# Fitting a helical minibinder to a LigB family dioxygenase

This site on a LigB family dioxygenase is built largely from loops, and it mixes charged side chains, exposed backbone and nonpolar patches. A helical binder must cover the greasy surfaces while supplying partners for the polar groups it shields from water.

Target: MTSLPTVFISHGGPDIVLADTPARHYLEGLAGLIDKPKAIVIVSAHFETDGVAVVTDPKPGMIYDFGGFAPELYKMVYPAAGEPALAERVFGMLDQAGLKPHTFEKRGYDHGTWTPLKLAFPDADIPVVQVSIDPSRDAAWHYAIGNALAPLRNEGVLLVGSGHITHNLRAYFSRLRRGAEPDPALAGKVRAFTEWFADKLASGDTDALLHWKDKAPFPAENHPTDEHLMPIFFAYGAAGEGAKGRRVHDSVDHGFFANDSYLFD

Starting binder, 74 residues: MRFTKEEFELLLKYLEKFEEYFDGAGFEVEYLKDRAERYIKKADKFSDEQLEFLLYEFLIMFQSLIERKLEENQ

A model of the two together, with the target as the first chain:
């Protein structure tokens, strides 16, 4: 059986499912880049716990974890089943790696899960297992979660990190609320950051990537809090030591909200 | 500064009150409660500026939830 790639998605805002943008069209085409998986394990930036958690819910509902968007978004459903047997397997793999996992017997899909999957796999016929991030932990912690789950790639499981390559939501909302233009230099700081990541992922520079706060340009400007970046370290870690990431999408919304996505073969 | 931990404690109290008046938690209420509880517990791991950013995101979500629940009762 051929190993599946892992993928990092910048999942956008929840309104991506209504938008006519390059990022939306990329996600709609994502399934064409990947052999159809038997199951998906997804790490969303919006599933935050102390330590790492695995959802065992056989039929997750929805979480509308956003505000200020069109009413129809709050009525959308992604009815993919969970997969309790795979969730137990995931728990066991994390436990064997010493990561001390715990479980959630019931949890719906947050928008970091349901919006990109609705676009990429609209039939909702692939079961989904959710795994959390810990926003008080670092890149190495999330990389280790990826390492522990890497064998699932050989079993028809697609490992997905869903976050955002840059995430300065304060700048975005200041622009919307006051009409104020962002700092003119912000676009340059975004580009410097995303190009640094593209370079380090293409070369497989694990040390630089795990120390991104010290080595990447403008880390605080691009991630005032870093939870949205942590899923890339999961996807990278699941590809294995020295893995190289191929950037397959790089649109930018509003000049400062970058939508980079990576495949790790 | 003591600013953002105490605000999350206050918001958790109001979220529990909201839950009582609107007859159930829903996944959104549980999501917000879990976030507030975790940031209270881990406040020392974040700078005041980081906690302020997290509070801003929380308030936007809570405002939207309140507006939607009020509209449903019309």
């Amino acid at each position: 059986m051929t190993s599946l790639p892992t993928v990092f998605i910048s999942h956008g805002g929840p309104d991506i499912v209504l938008a006519d943008t390059p990022a939306r069209h990329y996600l709609e085409g994502l399934a064409g880049l990947i052999d159809k998986p038997k199951a998906i394990v997804i790490v969303s930036a919006h599933f935050e716990t102390d330590g790492v958690a695995v959802v065992t819910d056989p039929k997750p509902g929805m979480i509308y974890d956003f505000g200020g968007f069109a009413p129809e978004l709050y009525k959308m459903v992604y009815p993919a089943a969970g997969e309790p047997a795979l969730a137990e397997r995931v728990f066991g793999m994390l436990d064997q790696a010493g990561l001390k996992p715990h479980t959630f017997e019931k949890r719906g899909y947050d928008h970091g899960t349901w919006t990109p999957l609705k676009l990429a796999f609209p039939d909702a016929d692939i079961p989904v297992v959710q795994v959390s991030i810990d926003p008080s932990r670092d890149a190495a912690w999330h990389y280790a979660i990826g390492n522990a789950l890497a064998p699932l790639r050989n079993e028809g499981v697609l490992l997905v990190g869903s976050g955002h390559i840059t995430h300065n939501l304060r700048a975005y909302f200041s622009r919307l609320r006051r009409g104020a233009e962002p700092d003119p230099a912000l676009a340059g700081k975004v580009r410097a950051f995303t190009e640094w990541f593209a370079d380090k992922l293409a070369s497989g520079d694990t040390d630089a990537l795990l120390h991104w706060k010290d080595k990447a340009p403008f880390p605080a400007e691009n991630h005032p809090t870093d939870e949205h970046l942590m899923p890339i370290f999961f996807a990278y870690g699941a590809a294995g030591e020295g893995a190289k990431g191929r950037r397959v999408h790089d649109s930018v919304d509003h000049g400062f909200f970058a939508n980079d996505s990576y495949l790790f073969d | 500064m003591r600013f953002t931990k105490e605000e999350f404690e206050l918001l958790l109290k109001y979220l529990e009150k909201f839950e009582e008046y609107f007859d159930g938690a829903g996944f959104e209420v549980e999501y917000l409660k879990d976030r507030a509880e975790r940031y209270i517990k881990k406040a020392d791991k974040f700078s005041d500026e980081q906690l302020e950013f997290l509070l801003y995101e929380f308030l936007i979500m809570f405002q939207s939830l309140i507006e939607r629940k009020l509209e449903e009762n019309q």

Every structure and outcome here reflects a prediction model's reading of the interface rather than a laboratory measurement. Each variant is compared with the template, the best design so far. Residues belong to the binder unless marked as the target's.

## The third helix

Glu52→Ala, Phe53→Val and Arg68→Gly together are far inferior by the score. In the template, Glu52 grazes target Arg170, Phe53 rests on target Leu169, Arg170, Pro224 and Thr225, and Arg68 lies against target Tyr74. The variant has no reliable placement. Lost packing may be responsible, but no single change can be blamed.

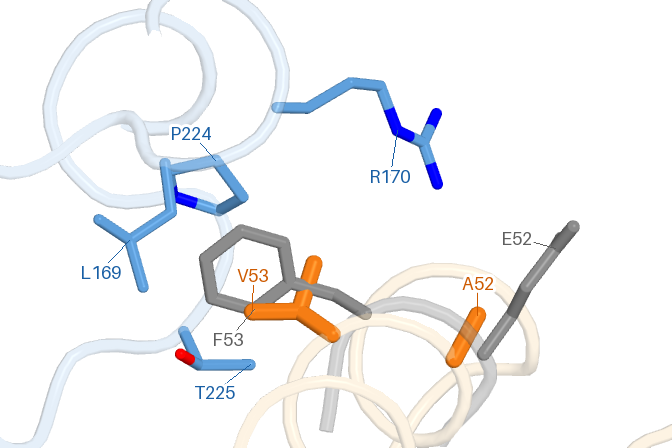
Phe53→Val and Glu52→Ala near target Leu169, Arg170, Pro224 and Thr225, with old side chains gray, new ones orange and target residues blue. Dashes in these pictures mark polar contacts in a single prediction; the text counts only contacts that most of the models share.

A variant pairing Ser64→Pro with Arg68→Lys is also far inferior, and its position is uncertain. Ser64 normally touches target Gly67 and hydrogen-bonds to target Tyr74. Proline lacks that hydroxyl and tends to disrupt helices, although the lysine may contribute too.

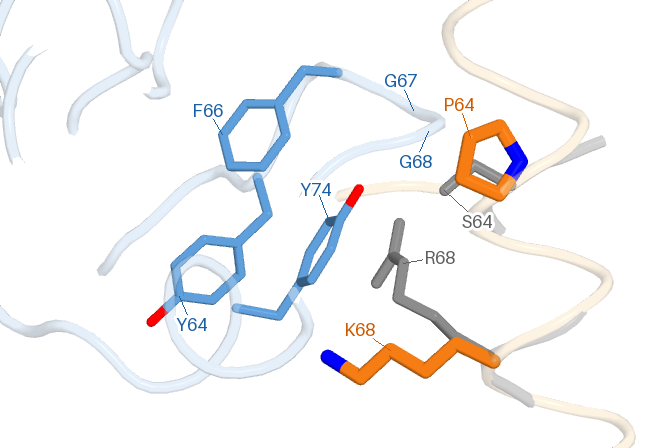
Ser64→Pro and Arg68→Lys, overlaid on the template's pose, near target Gly67 and Tyr74.

## The second helix and its neighbors

Phe46→Leu leaves the score about level. This loop phenylalanine only brushes target Pro135, and leucine makes no lasting contact, so little seems to depend on the ring. The template stays.

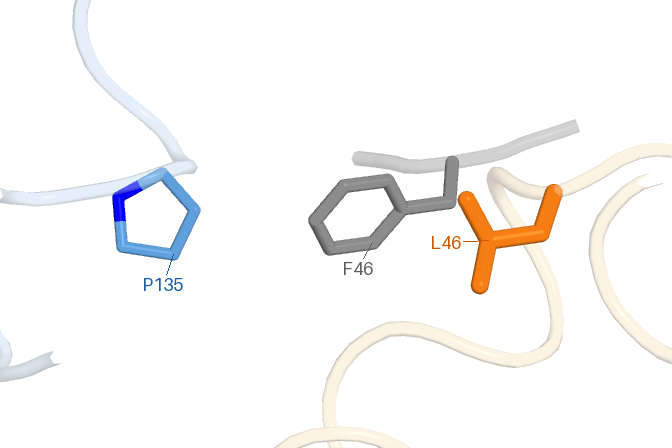
Phe46→Leu beside target Pro135.

With Glu28→Arg and Glu49→Ala, the design is far inferior by the score. Glu49 has no regular partner, whereas Glu28 packs against target Tyr64 and hydrogen-bonds to its backbone. Arginine cannot accept such a bond, which makes it the likelier culprit, but the model offers no dependable pose to check.

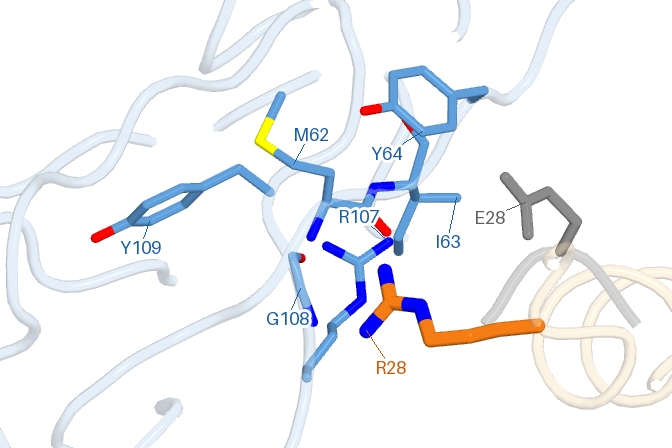
Glu28→Arg, superposed on the template's pose, near target Ile63, Tyr64 and Arg107.

Arg35→Leu is inferior by the score. Arginine forms a salt bridge with target Glu48 that leucine cannot replace. The variant docks without confidence, suggesting that this charge pair helps locate the second helix.

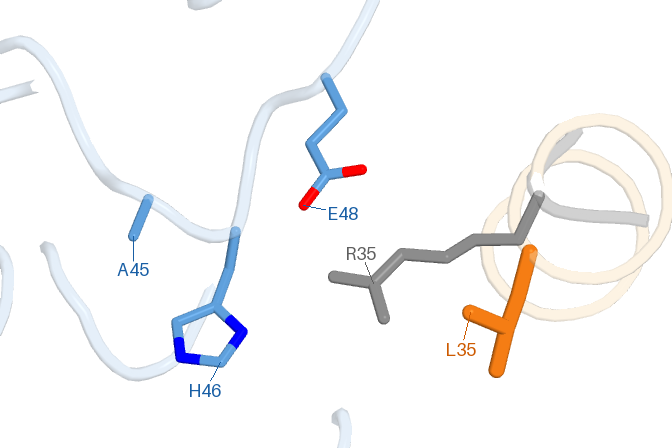
Arg35→Leu near target His46 and Glu48.

The score is essentially unchanged by Tyr31→His. Both rings lie against target Ile63 and Asp65, so a smaller aromatic apparently suffices here. Tyrosine is retained.

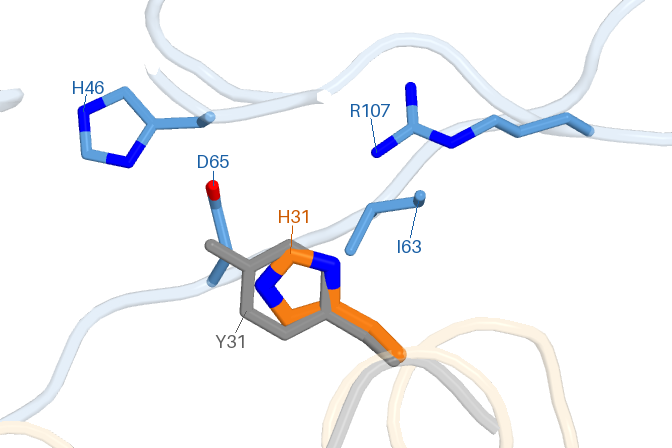
Tyr31→His near target Ile63 and Asp65.

## Around target Tyr74 and Ile63

Arg68→Ile proves far inferior by the score, with no credible pose. Arginine's long chain and flat, charged tip may suit target Tyr74 in a way that short, branched isoleucine cannot. All three replacements so far accompany large losses, though only this one is tested alone.

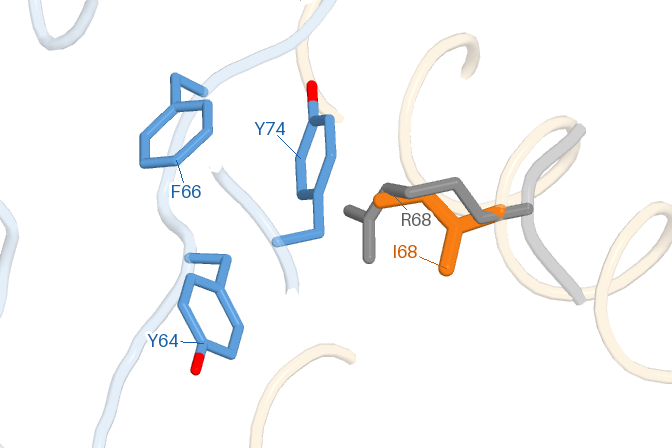
Arg68→Ile, placed on the template's pose, near target Tyr74.

Phe27→Leu is superior by the score and becomes the template. Phenylalanine contacts target Ile63, Lys106 and Arg107, while leucine settles against target Gly61 and Lys106. Tyr31 gains a hydrogen bond to target Asp65, and Arg38 moves its salt bridge from target Glu48 to target Asp50. The smaller side chain may let the helix seat more comfortably.

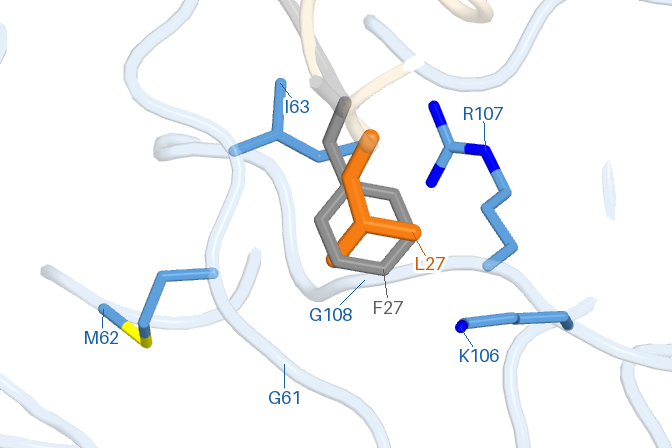
Phe27→Leu among target Gly61, Ile63, Lys106 and Arg107.

Glu28→Ala gives a far inferior variant. Glutamate packs on target Ile63 and Tyr64 and bonds to the latter's backbone, but alanine scarcely reaches either. Leu27 also leaves target Lys106, and Tyr31 loses its new hydrogen bond. Position 28 seems to need both length and a hydrogen-bond acceptor.

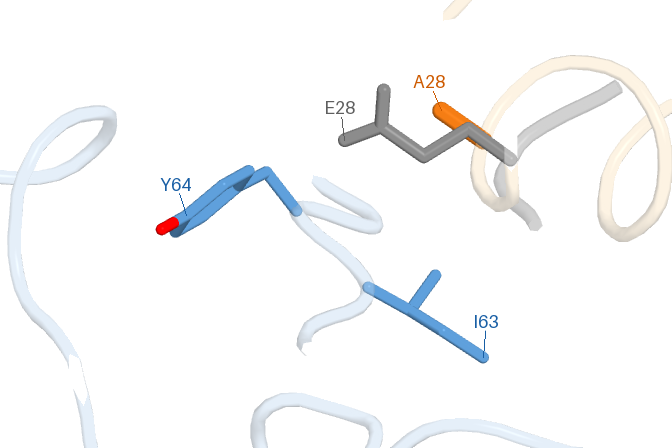
Glu28→Ala beside target Ile63 and Tyr64.

## Target Phe173 and the Met62–Phe66 stretch

By the score, Tyr56→Met is superior, and it is carried forward. Methionine keeps the contact with target Phe173 but gives up tyrosine's hydrogen bond to target Arg177. Phe53 now reaches target Phe173 too, and Arg38 returns to its salt bridge with target Glu48. A flexible side chain plausibly lets two residues share the target's ring.

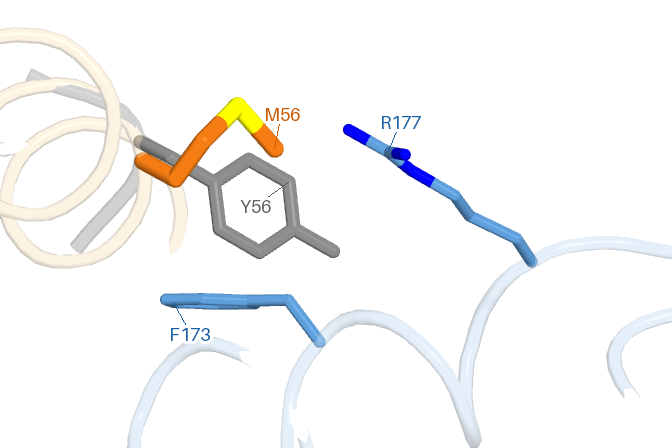
Tyr56→Met near target Phe173 and Arg177.

Glu28→Gln is inferior by the score. Glutamine bonds to the backbone of target Met62 but loses glutamate's hold on target Ile63 and Tyr64. Tyr31 again parts with its bond to target Asp65, and Phe53 slips off target Phe173 and Pro224. In this template, the amide appears to shift the binder's seating.

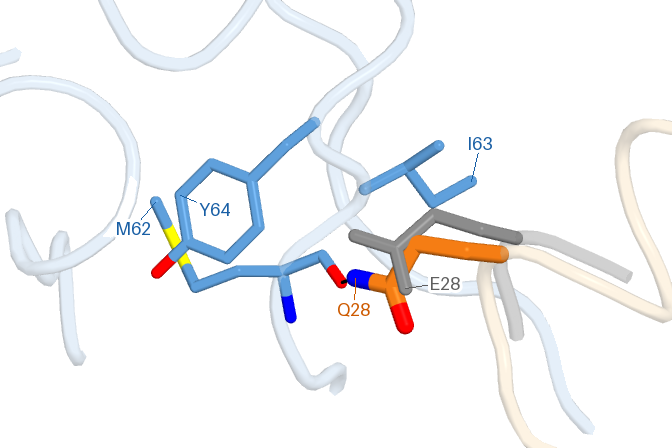
Glu28→Gln beside target Met62, Ile63 and Tyr64.

Met61→Phe scores about the same as the template and is not adopted. Methionine touches target Asp65 and Phe66, whereas the ring covers target Ile63, Tyr64 and Asp65. Arg68 adds a bond to the backbone of target Tyr64, yet the extra contacts bring no clear benefit.

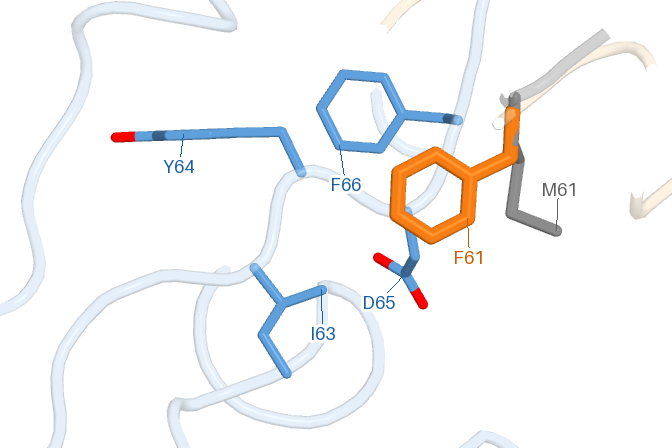
Met61→Phe along target Ile63, Tyr64, Asp65 and Phe66.

## The acidic residues and the adjoining loop

Together, Phe53→Leu and Leu54→Lys are superior by the score, and both enter the template. Leu53 keeps the packing on target Leu169 and Phe173 while releasing target Arg170 and Pro224. Leu54 has no stable contact, but Lys54 forms salt bridges with target Glu48 and Glu227 and leans on target Thr225. A positive charge between two acids is an appealing explanation, though neither change is tested separately.

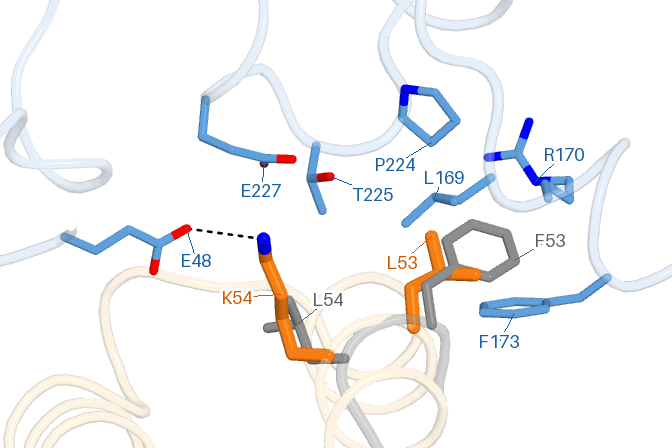
Phe53→Leu and Leu54→Lys near target Glu48, Leu169, Phe173, Thr225 and Glu227.

On this template, Met61→Phe again makes little difference to the score. The ring extends methionine's contact with target Asp65 to target Ile63 and Tyr64. Tyr31, Ser64 and Arg68 gain bonds to target backbone, while Arg38 loses packing on target Glu48. Methionine stays.

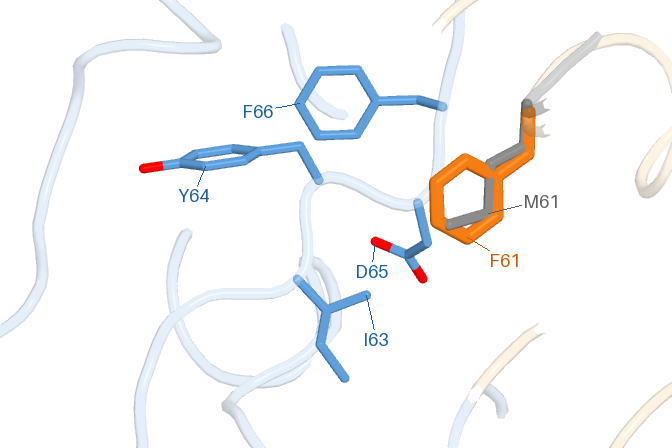
Met61→Phe near target Ile63, Tyr64 and Asp65.

The combination of Leu15→Val, Glu28→Gln and Arg38→Tyr is superior by the score, and all three are kept. Neither residue at position 15 holds a contact with the target. Gln28 now bonds to the backbone of both target Met62 and Tyr64 and packs on target Ile63, preserving contacts it lost earlier.

Arg38 packs on target Glu48 and Thr49 and makes a salt bridge with the former. Tyr38 instead lies across target Thr49, Asp50 and Pro135, hydrogen-bonding to target Asp134 and the backbone of target Ser136. With Arg35 and Lys54 already serving target Glu48, a ring bearing a hydroxyl may be more useful than another charge. The credit, however, belongs to the three changes jointly.

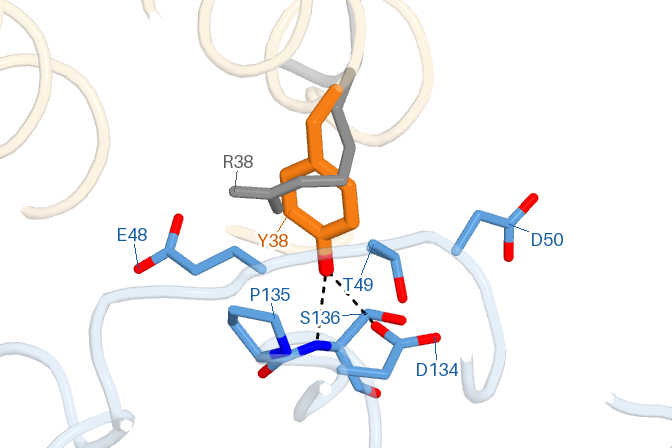
Arg38→Tyr among target Glu48, Thr49, Asp50, Asp134, Pro135 and Ser136.

Met61→Phe in this setting is roughly equal by the score and is left out. The ring once more trades target Phe66 for target Ile63 and Tyr64, while Ser64 loses its bond to target Tyr74 and Tyr31 leaves target Arg107. The gains and losses may simply cancel.

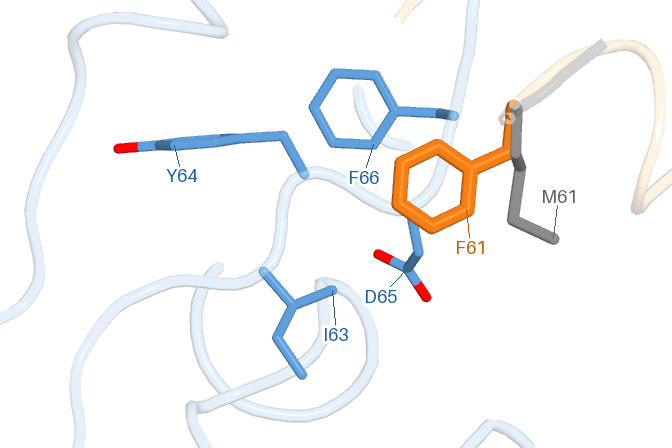
Met61→Phe beside target Ile63, Tyr64, Asp65 and Phe66.

## The assembled interface

The best design carries Leu15→Val, Phe27→Leu, Glu28→Gln, Arg38→Tyr, Phe53→Leu, Leu54→Lys and Tyr56→Met. It is far superior to the start by the score, and its interface is predicted with confidence.

Final binder: MRFTKEEFELLLKYVEKFEEYFDGAGLQVEYLKDRAEYYIKKADKFSDEQLELKLMEFLIMFQSLIERKLEENQ

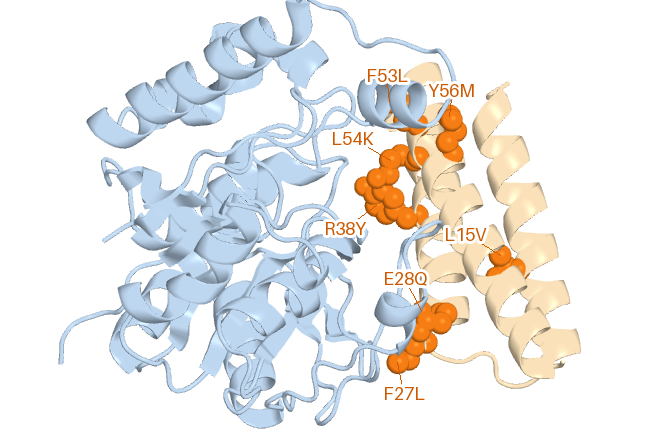
The whole final complex, with the target pale blue, the binder pale orange and side chains that differ from the start as orange spheres.

On the second helix, the predictions favor leucine at 27 and a long hydrogen-bond acceptor at 28, facing the backbone of target Tyr64. Glutamate serves there, while glutamine appears in a superior variant only alongside other changes. Target Glu48 calls for positive partners, supplied by Arg35 and Lys54, and the best design places Tyr38 against the loop around target Pro135.

On the third helix, they favor moderately sized nonpolar residues, Leu53 and Met56, against target Phe173, with Ser64 and Arg68 retained beside target Tyr74. Positions 31, 46 and 61 tolerate the substitutions tried without clear gain.

The predictions argue against alanine at 28, leucine at 35 and isoleucine at 68. Arginine at 28 and proline at 64 are also suspect, although each is seen only with a second change.